# Tuning a minibinder against DinB

The target is the damage-inducible protein DinB from Alicyclobacillaceae.

Target sequence: MIQEVSDLYALLTAVHESIDNMLNDLTDGQWLKKPFPNFNNVASVVDHITRVEKKFLSGIEGALLETNPGEPFKVEQWDLFAIRQAWAASLPYARQVLTKVTLEDLTDPGMKLGIGELNKRQLISYTIAHATHHRGQIPLIKKLLG

Starting binder: DDELLKGLSKEQVLEIFKAAVRFLRNNPDTNSPAYKQAEKILQSIIDRYGYDEDFAKILDELQ

Predicted complex (target, then binder):
């Protein structure tokens, strides 16, 4: 793994560890509980982060997977076992994808998003930014639960 | 969608956040248009701002 990408992977790892620390004290009931009837729960946020990471990382390797990142916010049931398993698999998948990235790859097109067309360098950074943004929502949801 | 927050200062958004949380906690009619609008507003604020100390402080004050 080239140094630039290794540093970004280390940052993504730190974000995942920070999220895990926020999740460690939650019961299954607290994962699923909505602060209000139509509000996002912790499970939906974690599932969303996982689906977005898989989508963005697939774009770096040229696969362009559809993961339906908005779907967790539209359903009424969340499979916690599947969500936790997919979340735990996200860093191993990131490592597998990023270990293959060369310096020349980083300027290649990555993905067209609402914020613009991102090259692979930008898409790696945006994967971290997206996870960090949703990481920030978790403490607020926990406080709303009371 | 941040259309609901367009043109508002952070101070105005903080007051709307506080009012929305109070309304949702105190209103039993969860299917009313007013309740659904308050949920949509609150969700939009959280989606836009993520972690923010000022919103966390408001939630602590409302405990």
């Amino acid at each position: 793994m080239i140094q630039e990408v290794s540093d970004l992977y280390a940052l993504l790892t730190a974000v995942h560890e920070s999220i895990d620390n926020m999740l460690n004290d939650l019961t299954d009931g607290q994962w699923l509980k909505k602060p209000f009837p139509n509000f996002n729960n912790v499970a939906s946020v974690v599932d969303h982060i996982t689906r977005v990471e898989k989508k963005f990382l697939s774009g770096i390797e040229g696969a362009l997977l559809e993961t339906n990142p908005g779907e967790p916010f539209k359903v009424e049931q969340w499979d916690l076992f599947a969500i936790r398993q997919a979340w735990a698999a996200s860093l191993p998948y990131a490592r597998q994808v990023l270990t293959k990235v060369t310096l020349e790859d980083l300027t290649d097109p990555g993905m067209k998003l609402g914020i613009g067309e991102l090259n692979k360098r930008q898409l790696i950074s945006y994967t971290i930014a997206h996870a960090t943004h949703h990481r920030g929502q978790i403490p607020l949801i926990k406080k709303l639960l009371g | 969608d941040d259309e609901l927050l367009k043109g508002l200062s952070k101070e105005q958004v903080l007051e709307i956040f506080k009012a929305a949380v109070r309304f949702l906690r105190n209103n039993p009619d969860t299917n009313s248009p007013a309740y659904k609008q308050a949920e949509k507003i609150l969700q939009s604020i959280i989606d836009r701002y993520g972690y923010d100390e000022d919103f966390a402080k408001i939630l602590d004050e409302l405990q």

All structures and binding effects here were computed rather than measured, so they could be mistaken.

## Helix 2 and its neighbours

Step 1 evaluated D47→N, and the result was a tighter predicted binder than the starting design. Binder position 47, on helix 2, hydrogen bonded through its backbone to target H133 both before and after, so the contacts did not explain the gain. Removing a negative charge while keeping nearly the same shape may have helped. This variant became the working design.

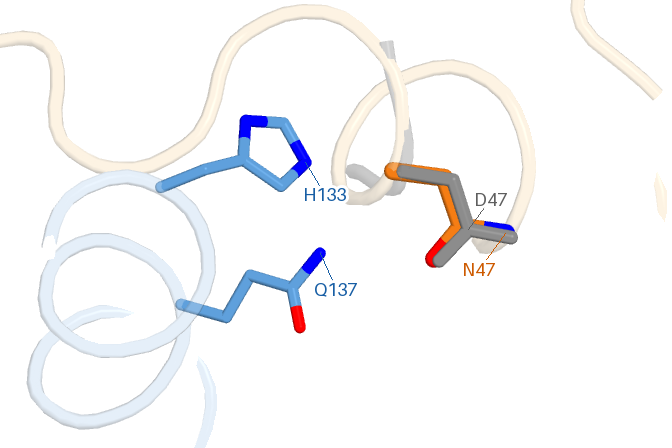
Binder D47→N near target H133 and Q137, with the old side chain gray, the new one orange and target residues blue. Dashes in these pictures mark polar contacts in a single prediction; the text goes by what most predictions agree on, which may be fewer bonds.

Step 2, L24→R with L59→F, was flagged for a large loss of predicted affinity. Binder L24 on helix 1 had rested against target F36, and binder L59 on helix 3 against target L140, K143 and L144. The variant could not be placed reliably on the target. Either a charge at a greasy contact or a bulky ring in leucine's space could have been responsible, and both leucines stayed.

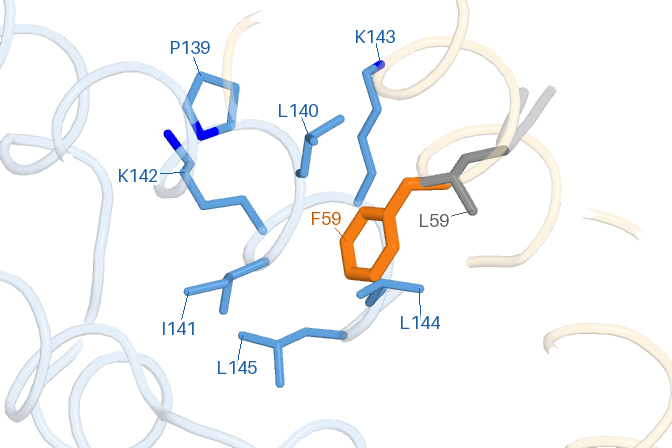
Binder L59→F, overlaid on the earlier design's pose, near target L140, K143 and L144.

In step 3, the L42→F variant, modelled with the target, appeared to be a much weaker binder. Binder L42 on helix 2 had touched target F36, F39 and L144, a hydrophobic cluster. With phenylalanine there was no dependable binding arrangement, which suggests that a larger, rigid side chain did not fit. It was discarded.

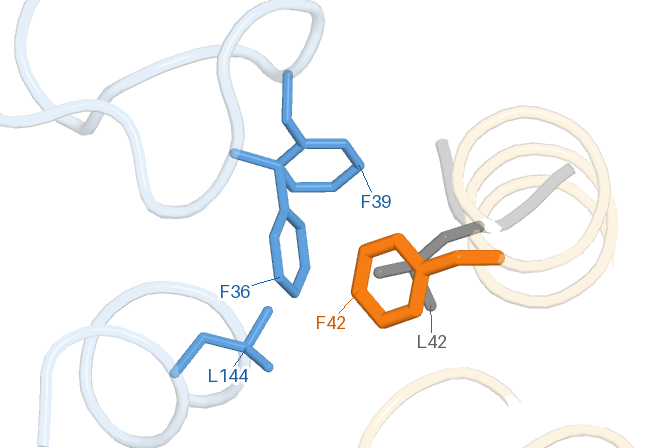
Binder L42→F among target F36, F39 and L144.

Step 4's Y51→S was predicted to leave the binder less able to bind. Binder Y51, in the loop after helix 2, had lain against target G136 and P139 and shared a backbone-to-backbone hydrogen bond with G136. The serine variant's position on the target was uncertain, so the cause was unclear, though altered packing or loop shape was plausible. The working design was unchanged.

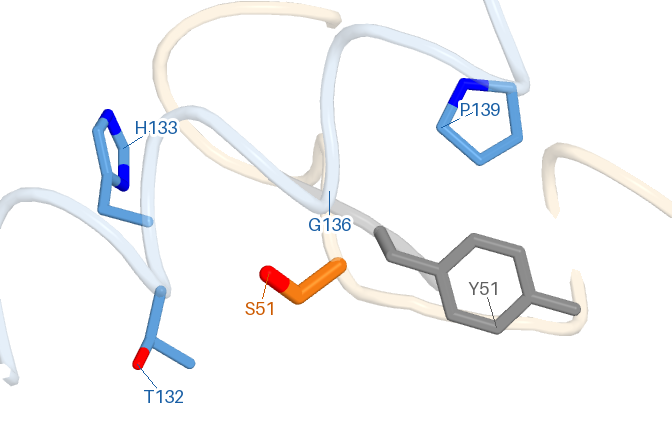
Binder Y51→S beside target T132, H133, G136 and P139.

Step 5 tried L24→I with E39→D, and the computed verdict was a large loss. Binder L24 had contacted target F36. Binder E39 on helix 2 had leaned on target F36 and N38, hydrogen bonding to the backbone and side chain of N38. No trustworthy complex emerged, and the pair was dropped. Aspartate may have been too short to reach, or isoleucine's different branching may have spoiled the fit.

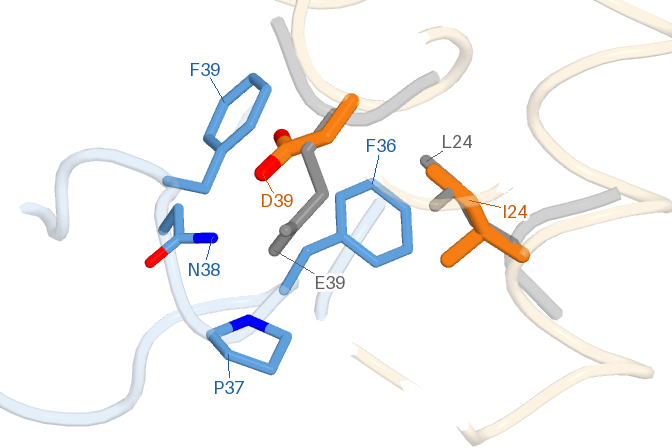
Binder E39→D and L24→I beside target F36, P37, N38 and F39.

Step 6 evaluated V21→I, Q43→N, I46→M and N47→Q, giving a looser predicted binder than the working design. Binder V21 had touched target L144, binder I46 had touched target F39 and Q137, and binder N47 had bonded through its backbone to target H133. Binder Q43 had sat against target F39 and N40, hydrogen bonding to the latter. Shortening that glutamine was one suspect, but without a reliable model of the complex no replacement could be singled out. None was kept.

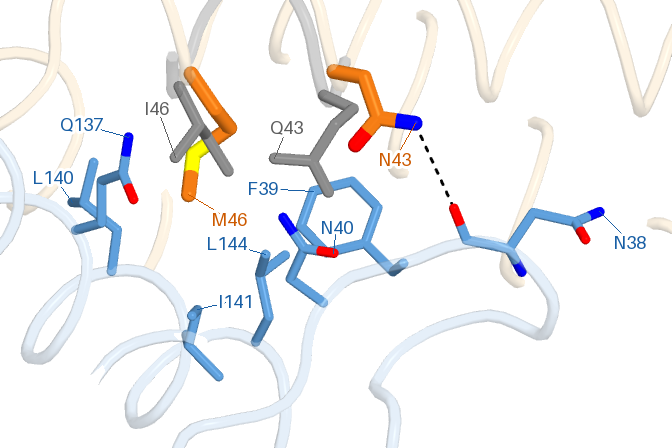
Binder I46→M and Q43→N near target F39, N40, Q137 and L140.

Step 7, L42→W, was flagged for a large drop in predicted affinity. Where leucine had nestled among target F36, F39 and L144, tryptophan gave no credible docking. Along with step 3, this pointed to a site with too little room for an aromatic ring, however hydrophobic. Leucine stayed.

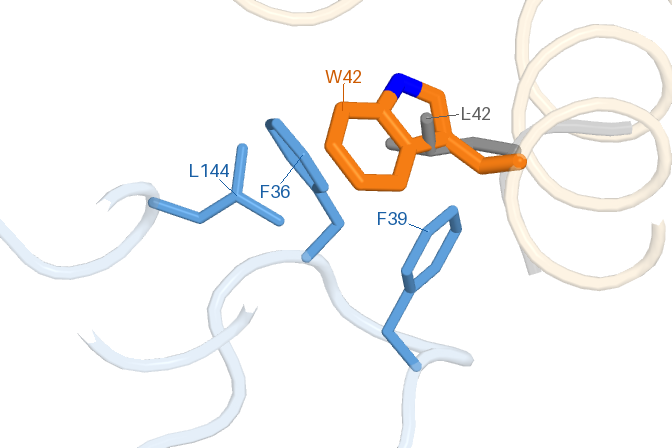
Binder L42→W among target F36, F39 and L144.

In step 8, the modelled E39→Q variant looked like a far weaker binder. The hydrogen bonds from binder E39 to target N38 gave way to a complex too uncertain to interpret. Glutamine has about the same reach but no charge, and it swaps an accepting oxygen for a donating NH2. The carboxylate itself therefore probably mattered, and it was retained.

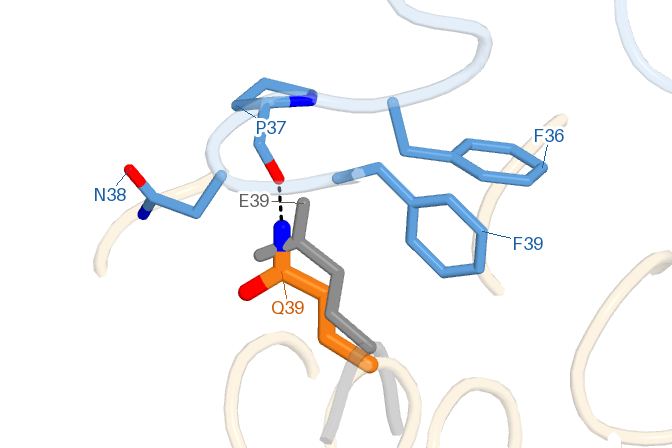
Binder E39→Q beside target F36, P37, N38 and F39.

Step 9's I46→V with G50→P was expected to leave the binder better able to bind. Binder V46 kept isoleucine's contacts with target F39 and Q137 and added target L140. In the binder's loop, G50 had only grazed target H133, G136, Q137 and L140, whereas proline settled against H133, G136 and Q137. Proline offers more nonpolar surface and may also have stiffened the loop. Both replacements entered the working design, their separate contributions unknown.

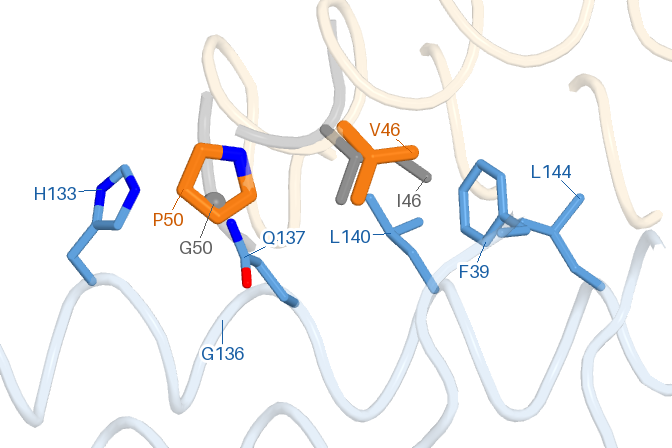
Binder I46→V and G50→P near target F39, H133, G136, Q137 and L140.

## Binder position 39 and the C-terminal end

Step 10 tried E39→N, Y49→P, L59→F and D60→E, and the predicted verdict was a heavy loss. Binder E39 had bonded to target N38, and binder Y49 had brushed target L140. Binder L59 had met target K143 and L144, while binder D60 had formed a salt bridge with that lysine. The variant found no convincing placement and was set aside. Given step 8, losing the carboxylate at binder position 39 may have been enough, so this said little about the other replacements.

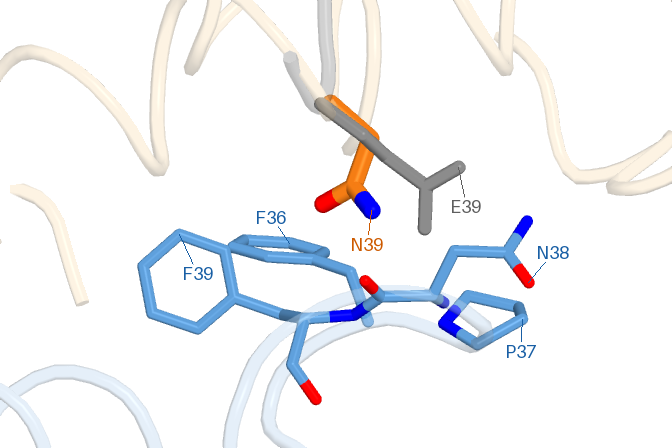
Binder E39→N, overlaid on the earlier design's pose, beside target F36, P37, N38 and F39.

Step 11 evaluated E39→I with Q63→H, and the result was a much looser binder by prediction. Binder I39 only skimmed target F36, P37 and N38, and its side chain could not replace glutamate's hydrogen bonds. At the binder's C-terminus, Q63 had hydrogen bonded to the backbone of target K143, but histidine made no lasting contact. Binder Q43 also lost its bond to the backbone of target N40. These polar losses probably added up, and neither replacement was kept.

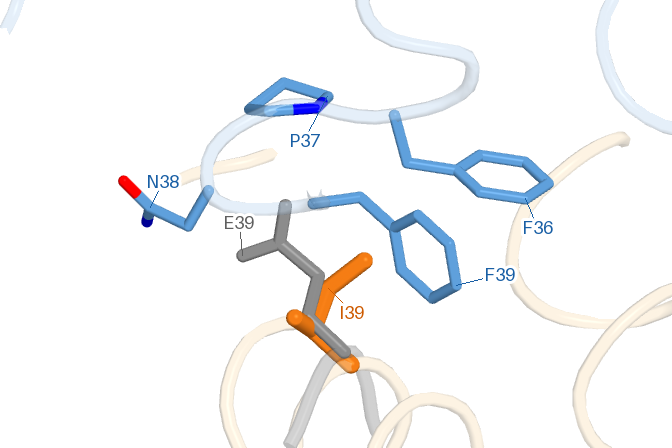
Binder E39→I beside target F36, P37, N38 and F39.

Step 12, Q63→N, was flagged for a gain in predicted affinity. The shorter amide kept the hydrogen bond to the backbone of target K143, while binder Y51 lost both its backbone bond and its packing with target G136. The contacts offered no clear reason for the improvement. N63 joined the working design.

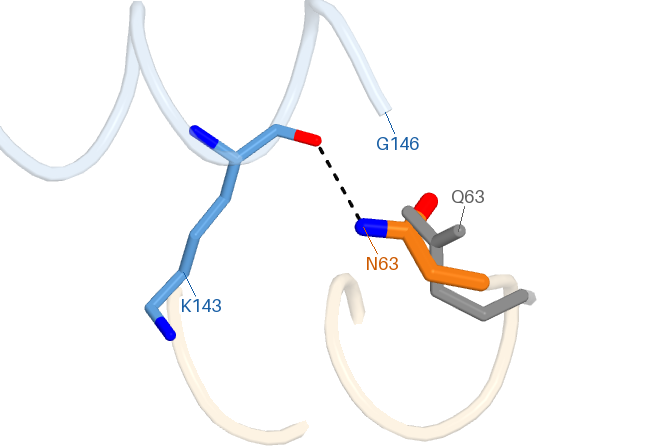
Binder Q63→N near target K143 and G146.

In step 13, the N63→M variant came out of modelling as a seemingly much weaker binder. Methionine traded the bond to the backbone of target K143 for nonpolar contact with target L144, and binder V21 lost its own contact with L144. The new packing apparently did not repay those losses, so asparagine stayed.

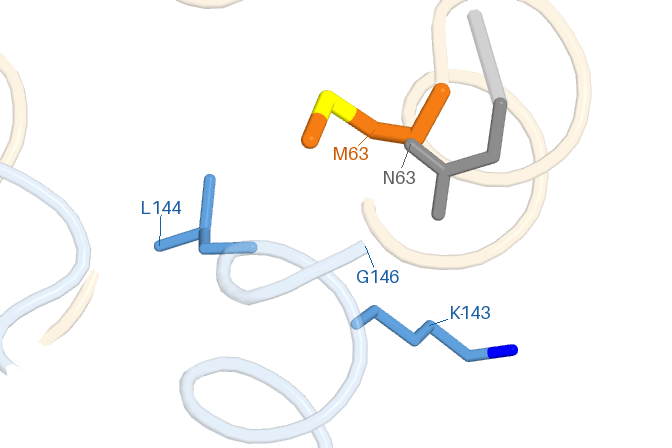
Binder N63→M near target K143, L144 and G146.

## The hydrophobic face and the loop after helix 2

Step 14's combination of L24→V, E39→F, L42→A and Y51→H was predicted to leave the binder far less able to bind. Binder L24 and L42 had both covered target F36, with L42 also reaching target F39 and L144. Binder E39 had bonded to target N38, and binder Y51 by then lay against target T132 and H133, bonding to their backbone. The variant had no well-defined bound position and was dropped. Trimming both leucines and removing the carboxylate could each have hurt, and histidine's part was unknown.

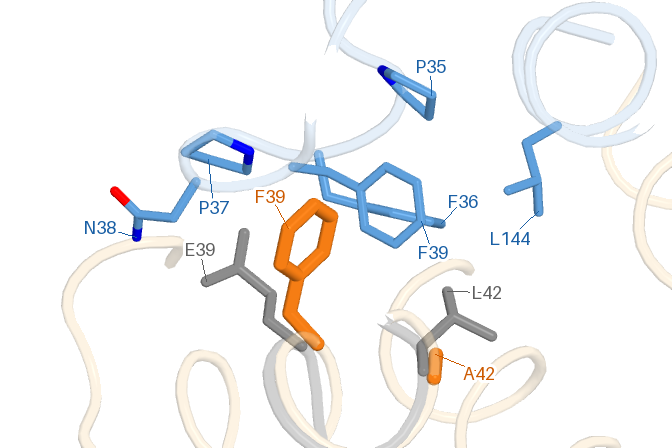
Binder E39→F and L42→A, overlaid on the earlier design's pose, near target F36, N38, F39 and L144.

Step 15 tried F55→L, and the computed verdict was a gain. On helix 3, binder F55 had hardly reached target L140, whereas leucine fitted against it. Binder Y51 also regained contact with target G136. The smaller, branched side chain presumably matched this surface better than a flat ring did, and it was carried forward.

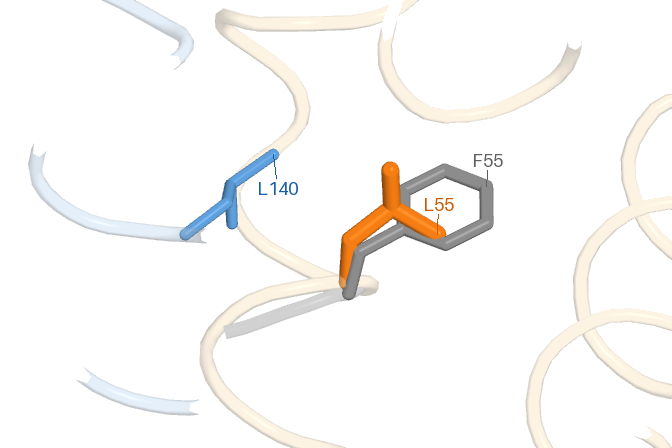
Binder F55→L beside target L140.

Step 16 evaluated R25→L, which gave a far looser predicted binder than the working design. Binder R25 on helix 1 had lain against target F36 while hydrogen bonding to the backbone of target L144. The leucine variant could not be docked with any certainty. Leucine can pack, but it lacks arginine's reach and donor groups, which was the likely problem. Arginine stayed.

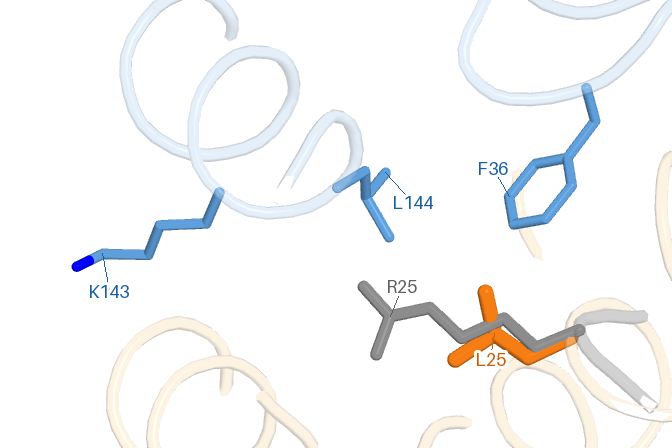
Binder R25→L near target F36, K143 and L144.

Step 17, combining D1→S, E11→A, Y51→G and A56→E, was flagged for higher predicted affinity. Binder positions 1 and 11 had no persistent target contact before or after. Binder Y51 had touched target T132 and G136 and bonded to the T132 backbone, whereas glycine made a backbone-to-backbone hydrogen bond with G136. Binder E56 touched target K143 as alanine had. Glycine's flexibility or the extra negative charge near the lysine may have helped, but neither was tested alone. All four were kept, which suggested that the serine loss in step 4 involved more than a missing ring.

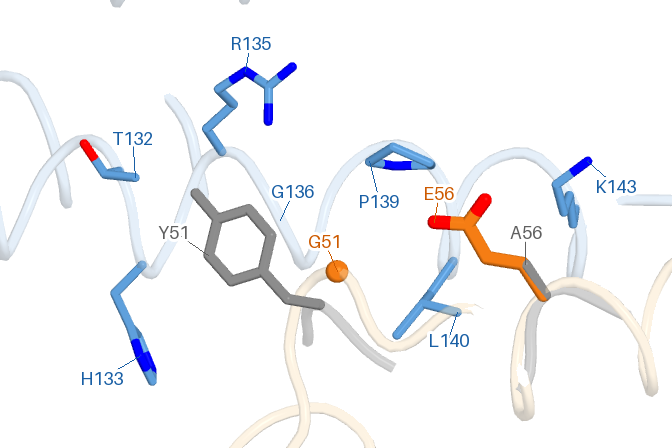
Binder Y51→G and A56→E near target T132, G136, P139 and K143.

## The interface as a whole

The best design came from step 17 and was predicted to bind far better than the start, with a confidently modelled interface. It carried D1→S, E11→A, I46→V, D47→N, G50→P, Y51→G, F55→L, A56→E and Q63→N.

Final binder: SDELLKGLSKAQVLEIFKAAVRFLRNNPDTNSPAYKQAEKILQSIVNRYPGDEDLEKILDELN

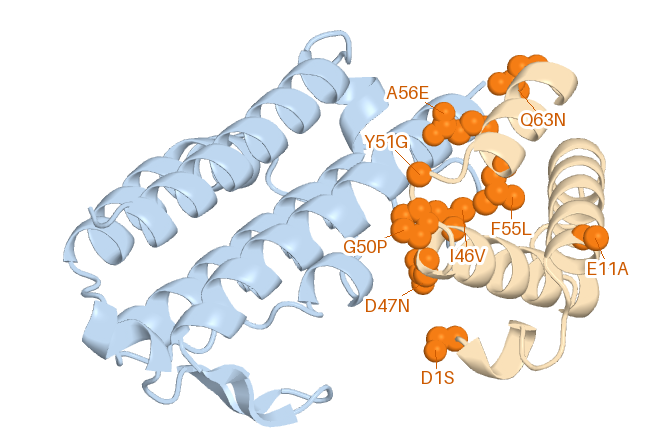
The final complex, with the target pale blue, the binder pale orange and side chains that differ from the start as orange spheres.

Along the target loop from F36 to N40, the predictions favored glutamate at binder position 39 to hydrogen bond with target N38, and leucine at binder 42 to fit among target F36, F39 and L144. They also favored arginine at binder 25, which spanned from target F36 to the backbone of target K143 and L144. Binder L24 and Q43 contacted this loop too, although they were only ever replaced in combinations.

Along the target helix from H133 to L144, the predictions favored compact nonpolar side chains, namely binder L55, the V46 and P50 pair, and the retained V21 and L59. Around these, they preferred asparagine at binder 47, by target H133 and Q137, and at binder 63, by the backbone of target K143. Binder D60 kept its salt bridge to that lysine, and binder G51 supplied a backbone bond to target G136.

The binder changes they disfavored were aromatic rings at 42, loss of the carboxylate at 39, serine at 51, and nonpolar replacements at 25 or 63 that gave up hydrogen bonds to the target's backbone.